Researcher: The target is a CSN8/PSMD8/EIF3K domain-containing protein from Eumetazoa.

Target sequence: MADIAEKPDFEELCIKCEQMELDGSASGEVYTQLLAVYLFQNDICNAKFLWKRTPDEIKLSTPELAKLWNVGCHIWKRDFVAVYNALKEEWSPSIQPIIAALTEKLQKRTFDLVVSNDTPLSEQKTWPN

Starting minibinder: NIVKKLKDLLKDLEDGGDSEEDFEAIIKKIKKEIDEFIEQLKKGEVDEDEVKEFLEILLEVYRYLKKNGKSNKKDLKFIRKALLLVMNFIYQNQ

Structure prediction before any mutation:
């Protein structure tokens, strides 16, 4: 019961990945982990910006990153059948815990659809674009 | 020049944020300069060299605040997200 009630938030992983990108040491694995955390956090704006700034070399050499981006695209289209089908595929150990948490969150969120209807695609920062 | 103001504010942090009031006042000024730079960036009023200098100095500020442990998580998050936002503006123009 207690271990089931613990809710991961991945904030420390998010911070680590962001700092690695800022330091110029982000690998394809780091970009993939960061995208997964942004999707879990429902941080649509940062997820899209991350994809845009990810070097093309890393996108081409990291198939898992592109696969996860496709999951993000399905989420934003609200095609949740496609989302759940994509999330069932095999994922590397480095992001599997995040994928599992995302899947559970989306299953709960689908049940509680009202929660997100006032949130636009922005990340809700004070700097609108 | 916002980059120069940030350099001066970093020196102020390094030299003498002894009281919580002085430290908090310096952080507030840093946040104001970040907001002003982002507005200039949106208007296209800064060139690529200025953006790179801004990123370099703001990253130094971020590392200093993180190392010193006096900064709260909210302020560190604000600065980290500002750094990422400015990077995104660079890539939007590619």

Modeller: All structures and binding outcomes here are computed, with no experiment behind them.

Researcher: The first step mutates the binder with Lys81→Tyr + Phe89→Leu. Lys81 forms a salt bridge with target Glu18, while Phe89 has no steady contact. Does the variant retain less affinity than the starting template?

Modeller: Yes, far less is predicted, and no reliable binding pose emerges. Losing the charge pair is a plausible cause, though Leu89 may contribute.

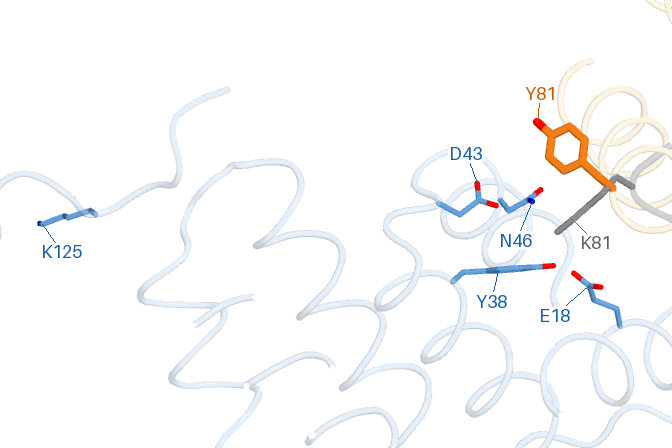
Lys81→Tyr, with the old side chain gray, the new one orange, and target Glu18, Tyr38, Asp43, Asn46 and Lys125 blue. Only one of the repeated predictions is pictured each time, with dashes for its possible hydrogen bonds; the description keeps to bonds found in a majority of the models.

Researcher: What happens to binding with Arg63→Lys + Lys66→Tyr + Met87→Leu? Arg63 pairs with target Asp23, Lys66 touches and hydrogen-bonds to target Gln19, and Met87 only grazes target Glu21, Leu22 and Arg53.

Modeller: Predicted binding rises sharply, making this the template. Lys63 keeps the salt bridge, Tyr66 rests on Gln19 without the hydrogen bond, and Leu87 settles against Glu21 and Arg53. Binder Lys42 loses its hydrogen bond to the backbone of target Pro128. Leucine may fit the carbon stems of those charged side chains better, but no mutation can be credited alone.

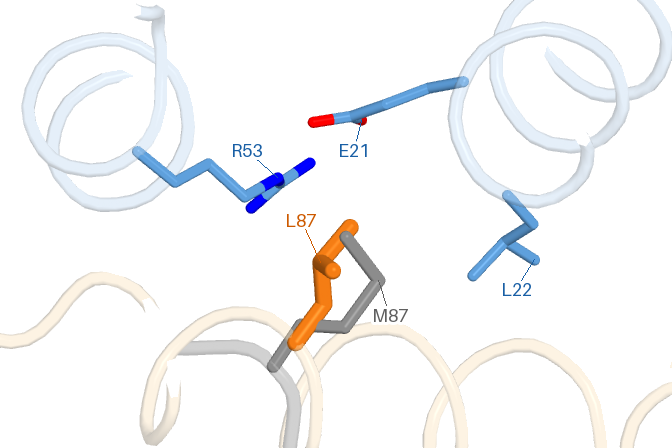
Met87→Leu with target Glu21, Leu22 and Arg53.

Researcher: Give me a call on Asp49→Lys + Tyr62→His + Lys67→His: keep, cut, or indifferent? Only Tyr62 has a steady contact, lying against target Gln19 and hydrogen-bonding to it.

Modeller: Cut; modelled binding worsens greatly, with no dependable pose. The shorter histidine may fail to reach Gln19.

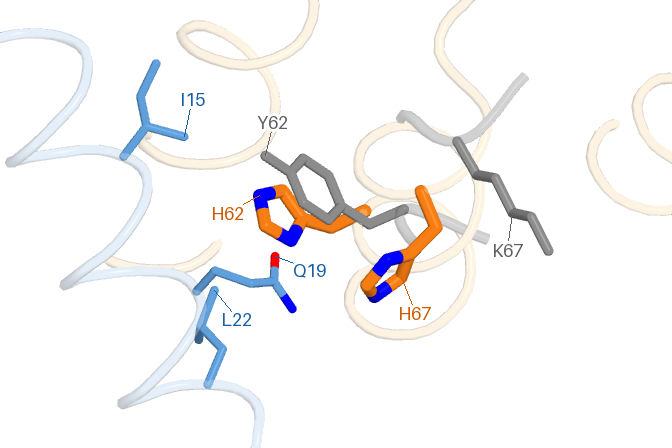
Tyr62→His + Lys67→His with target Ile15, Gln19 and Leu22.

Researcher: Does Tyr62→His + Lys67→His alone, again changing a partner of target Gln19, retain less affinity than the template?

Modeller: Yes, much less is expected, and the pose is again uncertain. The loss therefore doesn't require the charge reversal at binder position 49.

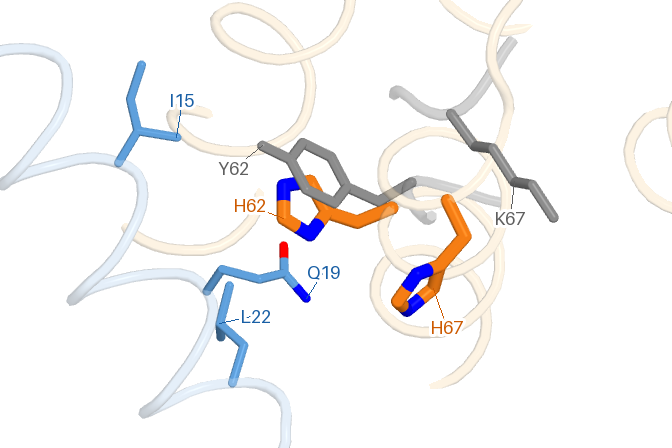
Tyr62→His + Lys67→His beside target Ile15, Gln19 and Leu22.

Researcher: What happens with Ile27→Leu + Tyr64→Val? Neither original residue steadily touches the target.

Modeller: Computed binding drops steeply, leaving no convincing pose. The contacts don't explain it; packing between the binder's own helices may suffer.

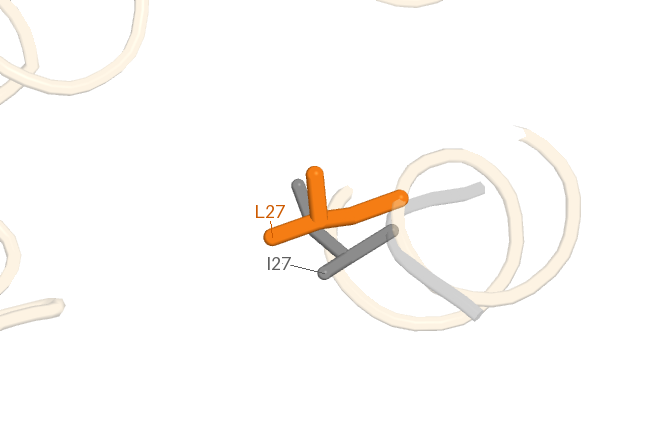
Ile27→Leu, with the variant laid onto the template's pose and no target residue close enough to draw.

Researcher: Keep or cut Glu48→Met + Tyr91→His? Glu48 has no regular target partner, and Tyr91 leans on target Arg53.

Modeller: Keep; predicted binding improves, and this becomes the template. His91 lies against target Lys52 and Arg53 and hydrogen-bonds to the Lys52 backbone, while Met48 makes no steady contact. The compact polar ring probably suits this spot, though the mutations aren't separated.

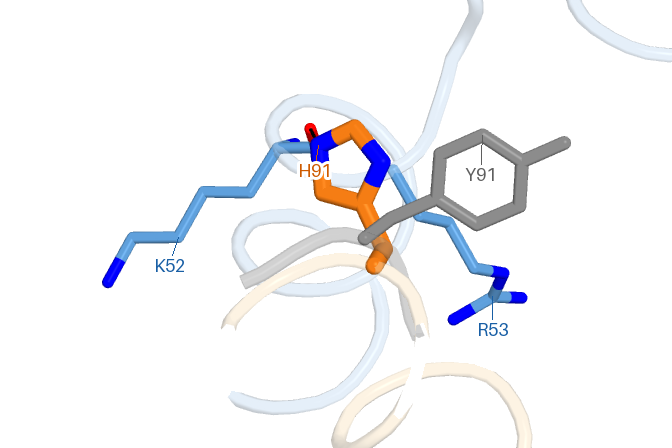
Tyr91→His with target Lys52 and Arg53.

Researcher: Does Ile57→Val + Tyr62→His + His91→Tyr retain less affinity? Ile57 has no stable contact, Tyr62 holds target Gln19, and His91 holds target Lys52 and Arg53.

Modeller: Yes, far less in the prediction, which cannot place the binder reliably. Disturbing hydrogen bonds on both contacting helices may be responsible.

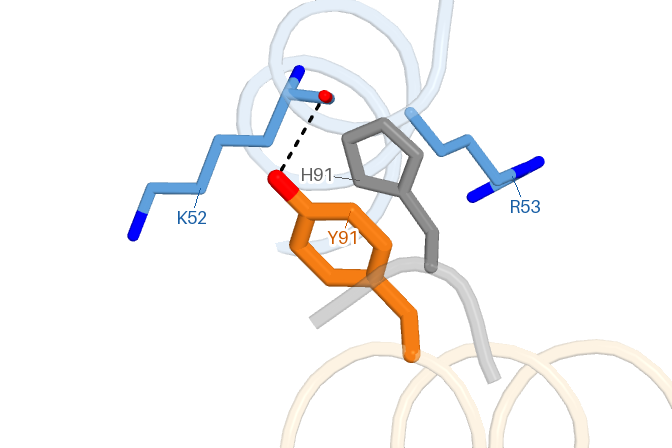
His91→Tyr with target Lys52 and Arg53.

Researcher: What happens with Tyr62→His + Ser71→Asp? Tyr62 meets target Gln19, while Ser71 is a loop residue without a steady partner.

Modeller: Modelled binding falls a long way. The binder shifts, His62 merely brushes target Arg53, and Asp71 gains no contact. Binder Lys63, Tyr66 and Arg80 lose target Asp23, Gln19 and Ile15 respectively, suggesting that Tyr62 helps set the binder's orientation.

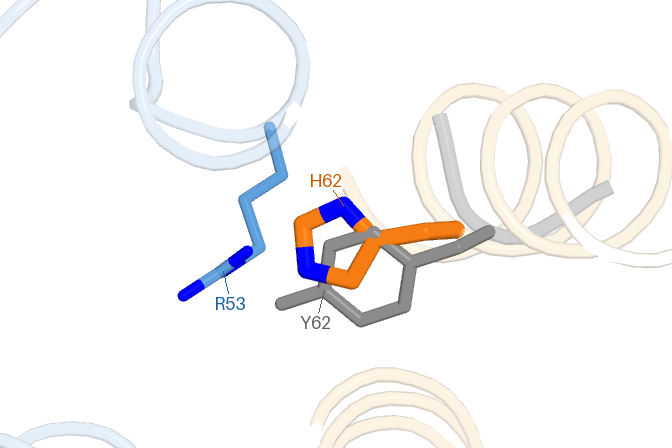
Tyr62→His with target Arg53, the old binder laid onto the new pose.

Researcher: Your call on Asp8→Pro + His91→Tyr? Asp8 has no lasting target contact, and His91 bonds to the backbone of target Lys52.

Modeller: Cut; predicted binding is much worse. Tyr91 keeps only the packing against target Arg53. Pro8 makes no steady contact, but lacking a backbone NH, it may disrupt the binder's first helix.

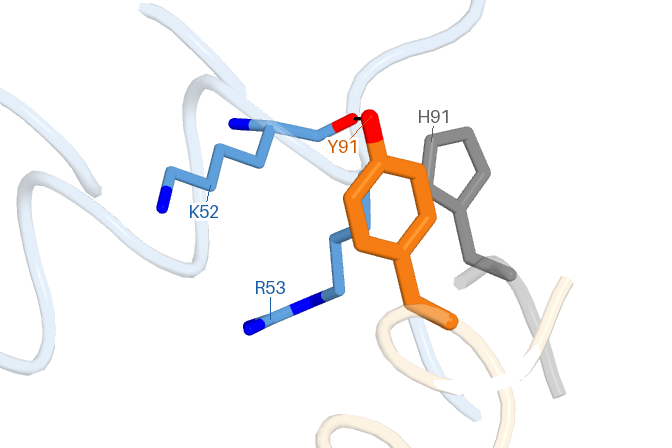
His91→Tyr beside target Lys52 and Arg53.

Researcher: Does Ala25→Gly + Tyr62→His retain less affinity? Ala25 has no consistent contact, and Tyr62 bonds to target Gln19.

Modeller: Yes, far less is predicted, with no trustworthy pose. His62 is again the suspect, although flexible glycine could also loosen the binder's second helix.

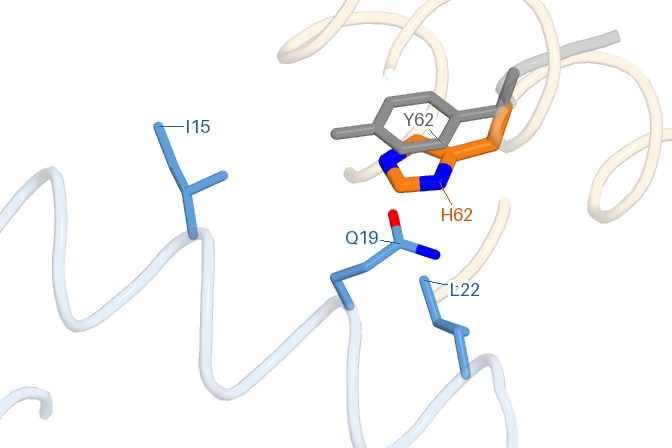
Tyr62→His with target Ile15, Gln19 and Leu22.

Researcher: What happens with Asp18→Asn + His91→Tyr? Binder Asp18 sits in a loop without steady target contact, and His91 touches target Lys52 and Arg53.

Modeller: Binding is expected to go down. Asn18 finds no partner, and Tyr91 loses Lys52, probably because its longer side chain cannot line up with that backbone.

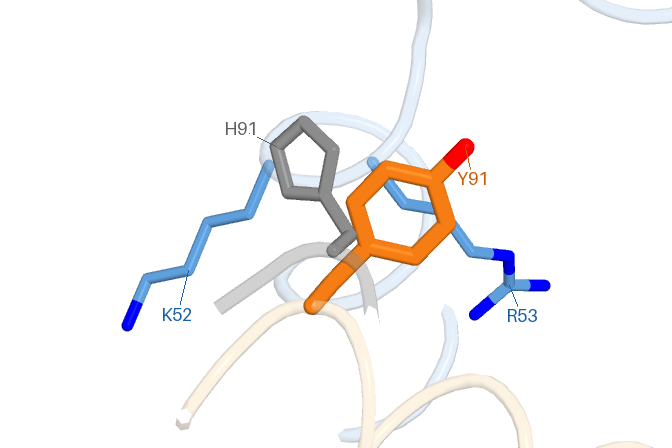
His91→Tyr near target Lys52 and Arg53.

Researcher: Keep or cut Leu59→Met + Phe78→Tyr + Leu85→Glu? Leu59 rests against target Leu22, and the others have no steady contact in this template.

Modeller: Cut; computed binding worsens severely, and the pose is unresolved. Methionine may fit Leu22 less well, or the more polar residues may unsettle the binder's fourth helix.

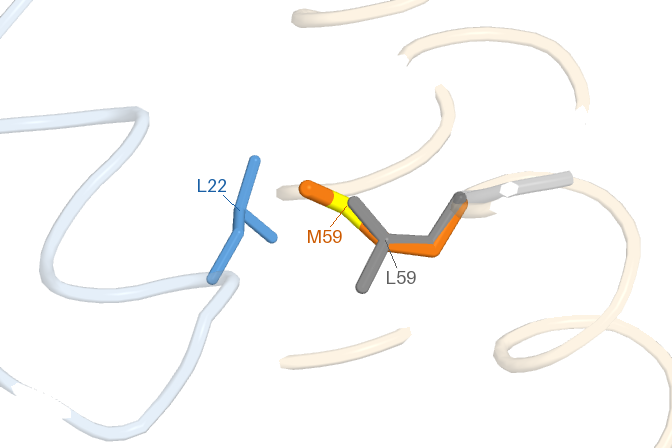
Leu59→Met with target Leu22, the variant laid onto the template's pose.

Researcher: Does Leu59→Thr + Tyr66→Val + Leu83→Ile retain less affinity? Both leucines press on target Leu22, and Tyr66 covers target Gln19.

Modeller: Yes, much less is predicted, without a credible pose. All the replacements branch at the beta carbon, which may weaken the helices and spoil the fit around Leu22 and Gln19.

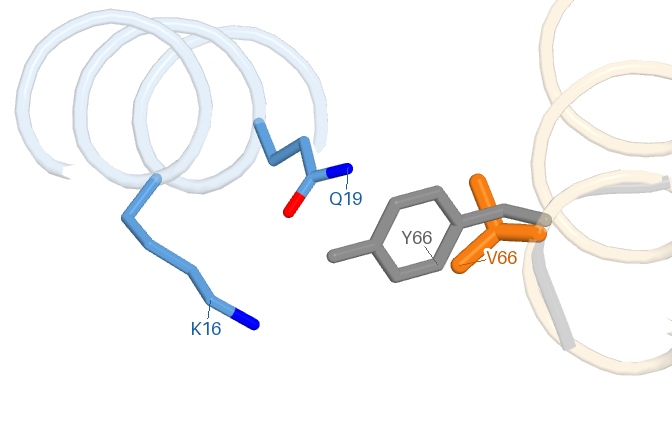
Tyr66→Val with target Lys16 and Gln19, the variant laid onto the template's pose.

Researcher: What happens with Val46→Glu + His91→Tyr? Loop residue Val46 has no regular contact, while His91 bonds to target Lys52.

Modeller: Modelled binding declines. Glu46 doesn't engage the target, and Tyr91 touches only target Arg53, again pointing to the lost Lys52 contact.

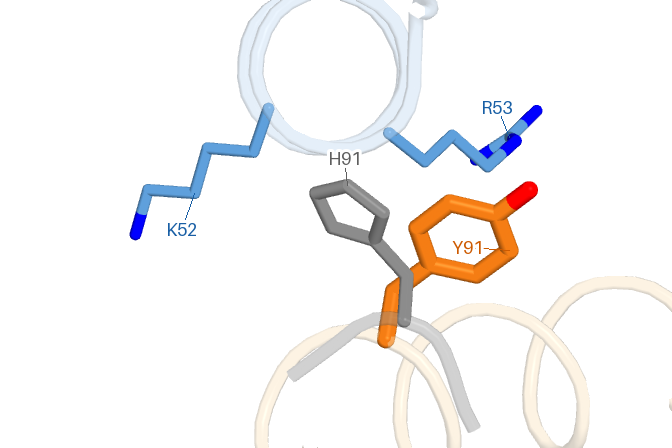
His91→Tyr alongside target Lys52 and Arg53.

Researcher: Your call on Lys77→Asp + His91→Tyr? Lys77 lacks a steady partner, and His91 meets target Lys52 and Arg53.

Modeller: Cut; predicted binding worsens. Tyr91 gives up Lys52, Asp77 puts negative charge near target Glu11, and binder Lys81 loses its salt bridge to target Glu18. Repulsion may contribute, but its share is unclear.

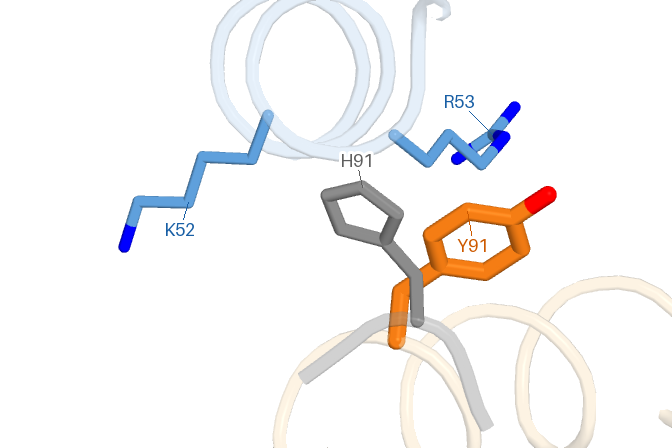
His91→Tyr shown with target Lys52 and Arg53.

Researcher: Does Tyr66→His + Leu85→Gln + Asn88→Gln retain less affinity? Tyr66 lies on target Gln19, Leu85 has no steady contact, and Asn88 touches target Phe49 and hydrogen-bonds to target Arg53.

Modeller: Yes, far less is expected, and no clear pose appears. The smaller ring may cover Gln19 poorly, or the longer Gln88 may misplace its amide.

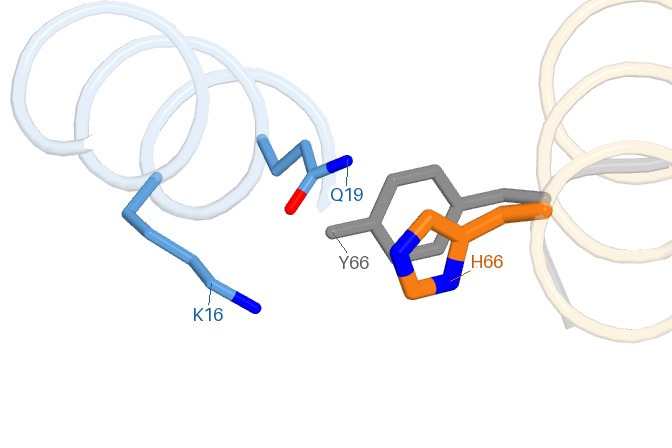
Tyr66→His with target Lys16 and Gln19, the variant laid onto the template's pose.

Researcher: Which design is best overall?

Modeller: The one carrying Glu48→Met + Arg63→Lys + Lys66→Tyr + Met87→Leu + Tyr91→His. Its predicted binding is far better than the start's, and its interface is modelled with confidence.

Final sequence: NIVKKLKDLLKDLEDGGDSEEDFEAIIKKIKKEIDEFIEQLKKGEVDMDEVKEFLEILLEVYKYLYKNGKSNKKDLKFIRKALLLVLNFIHQNQ

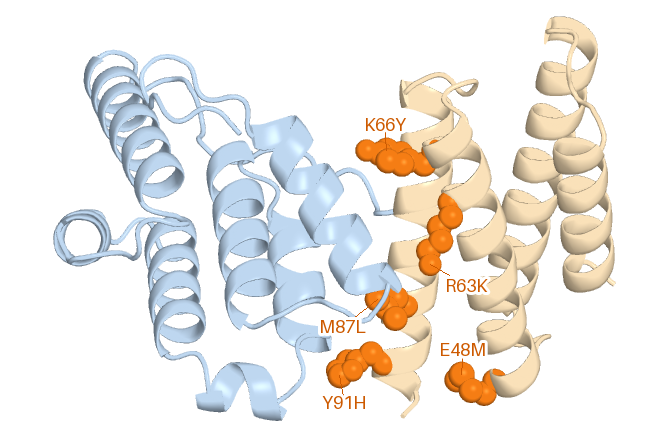
The final complex, with the target pale blue, the binder pale orange, and side chains that differ from the start as orange spheres.

Researcher: What does this target want from a binder?

Modeller: The predictions favor an interface built on the binder's third and fourth helices. Leucines at 59, 83 and 84 form a hydrophobic patch against target Leu22, and tyrosines at 62 and 66 cover target Gln19, with Tyr62 adding a hydrogen bond. Positive side chains meet the target's acids: binder Lys63 pairs with Asp23, and binder Arg80 and Lys81 with Glu18. Around target Arg53, the favored set is leucine at 87, asparagine at 88 and histidine at 91, which also reaches the backbone of target Lys52.

They disfavor histidine at 62 and tyrosine at 91 most consistently. Since those mutations always come with others, even that is an inference. More tentatively, avoid removing the charge at 81, placing an acid near target Glu11, replacing the leucines around target Leu22, or making changes likely to weaken the binder's helices, even away from the interface.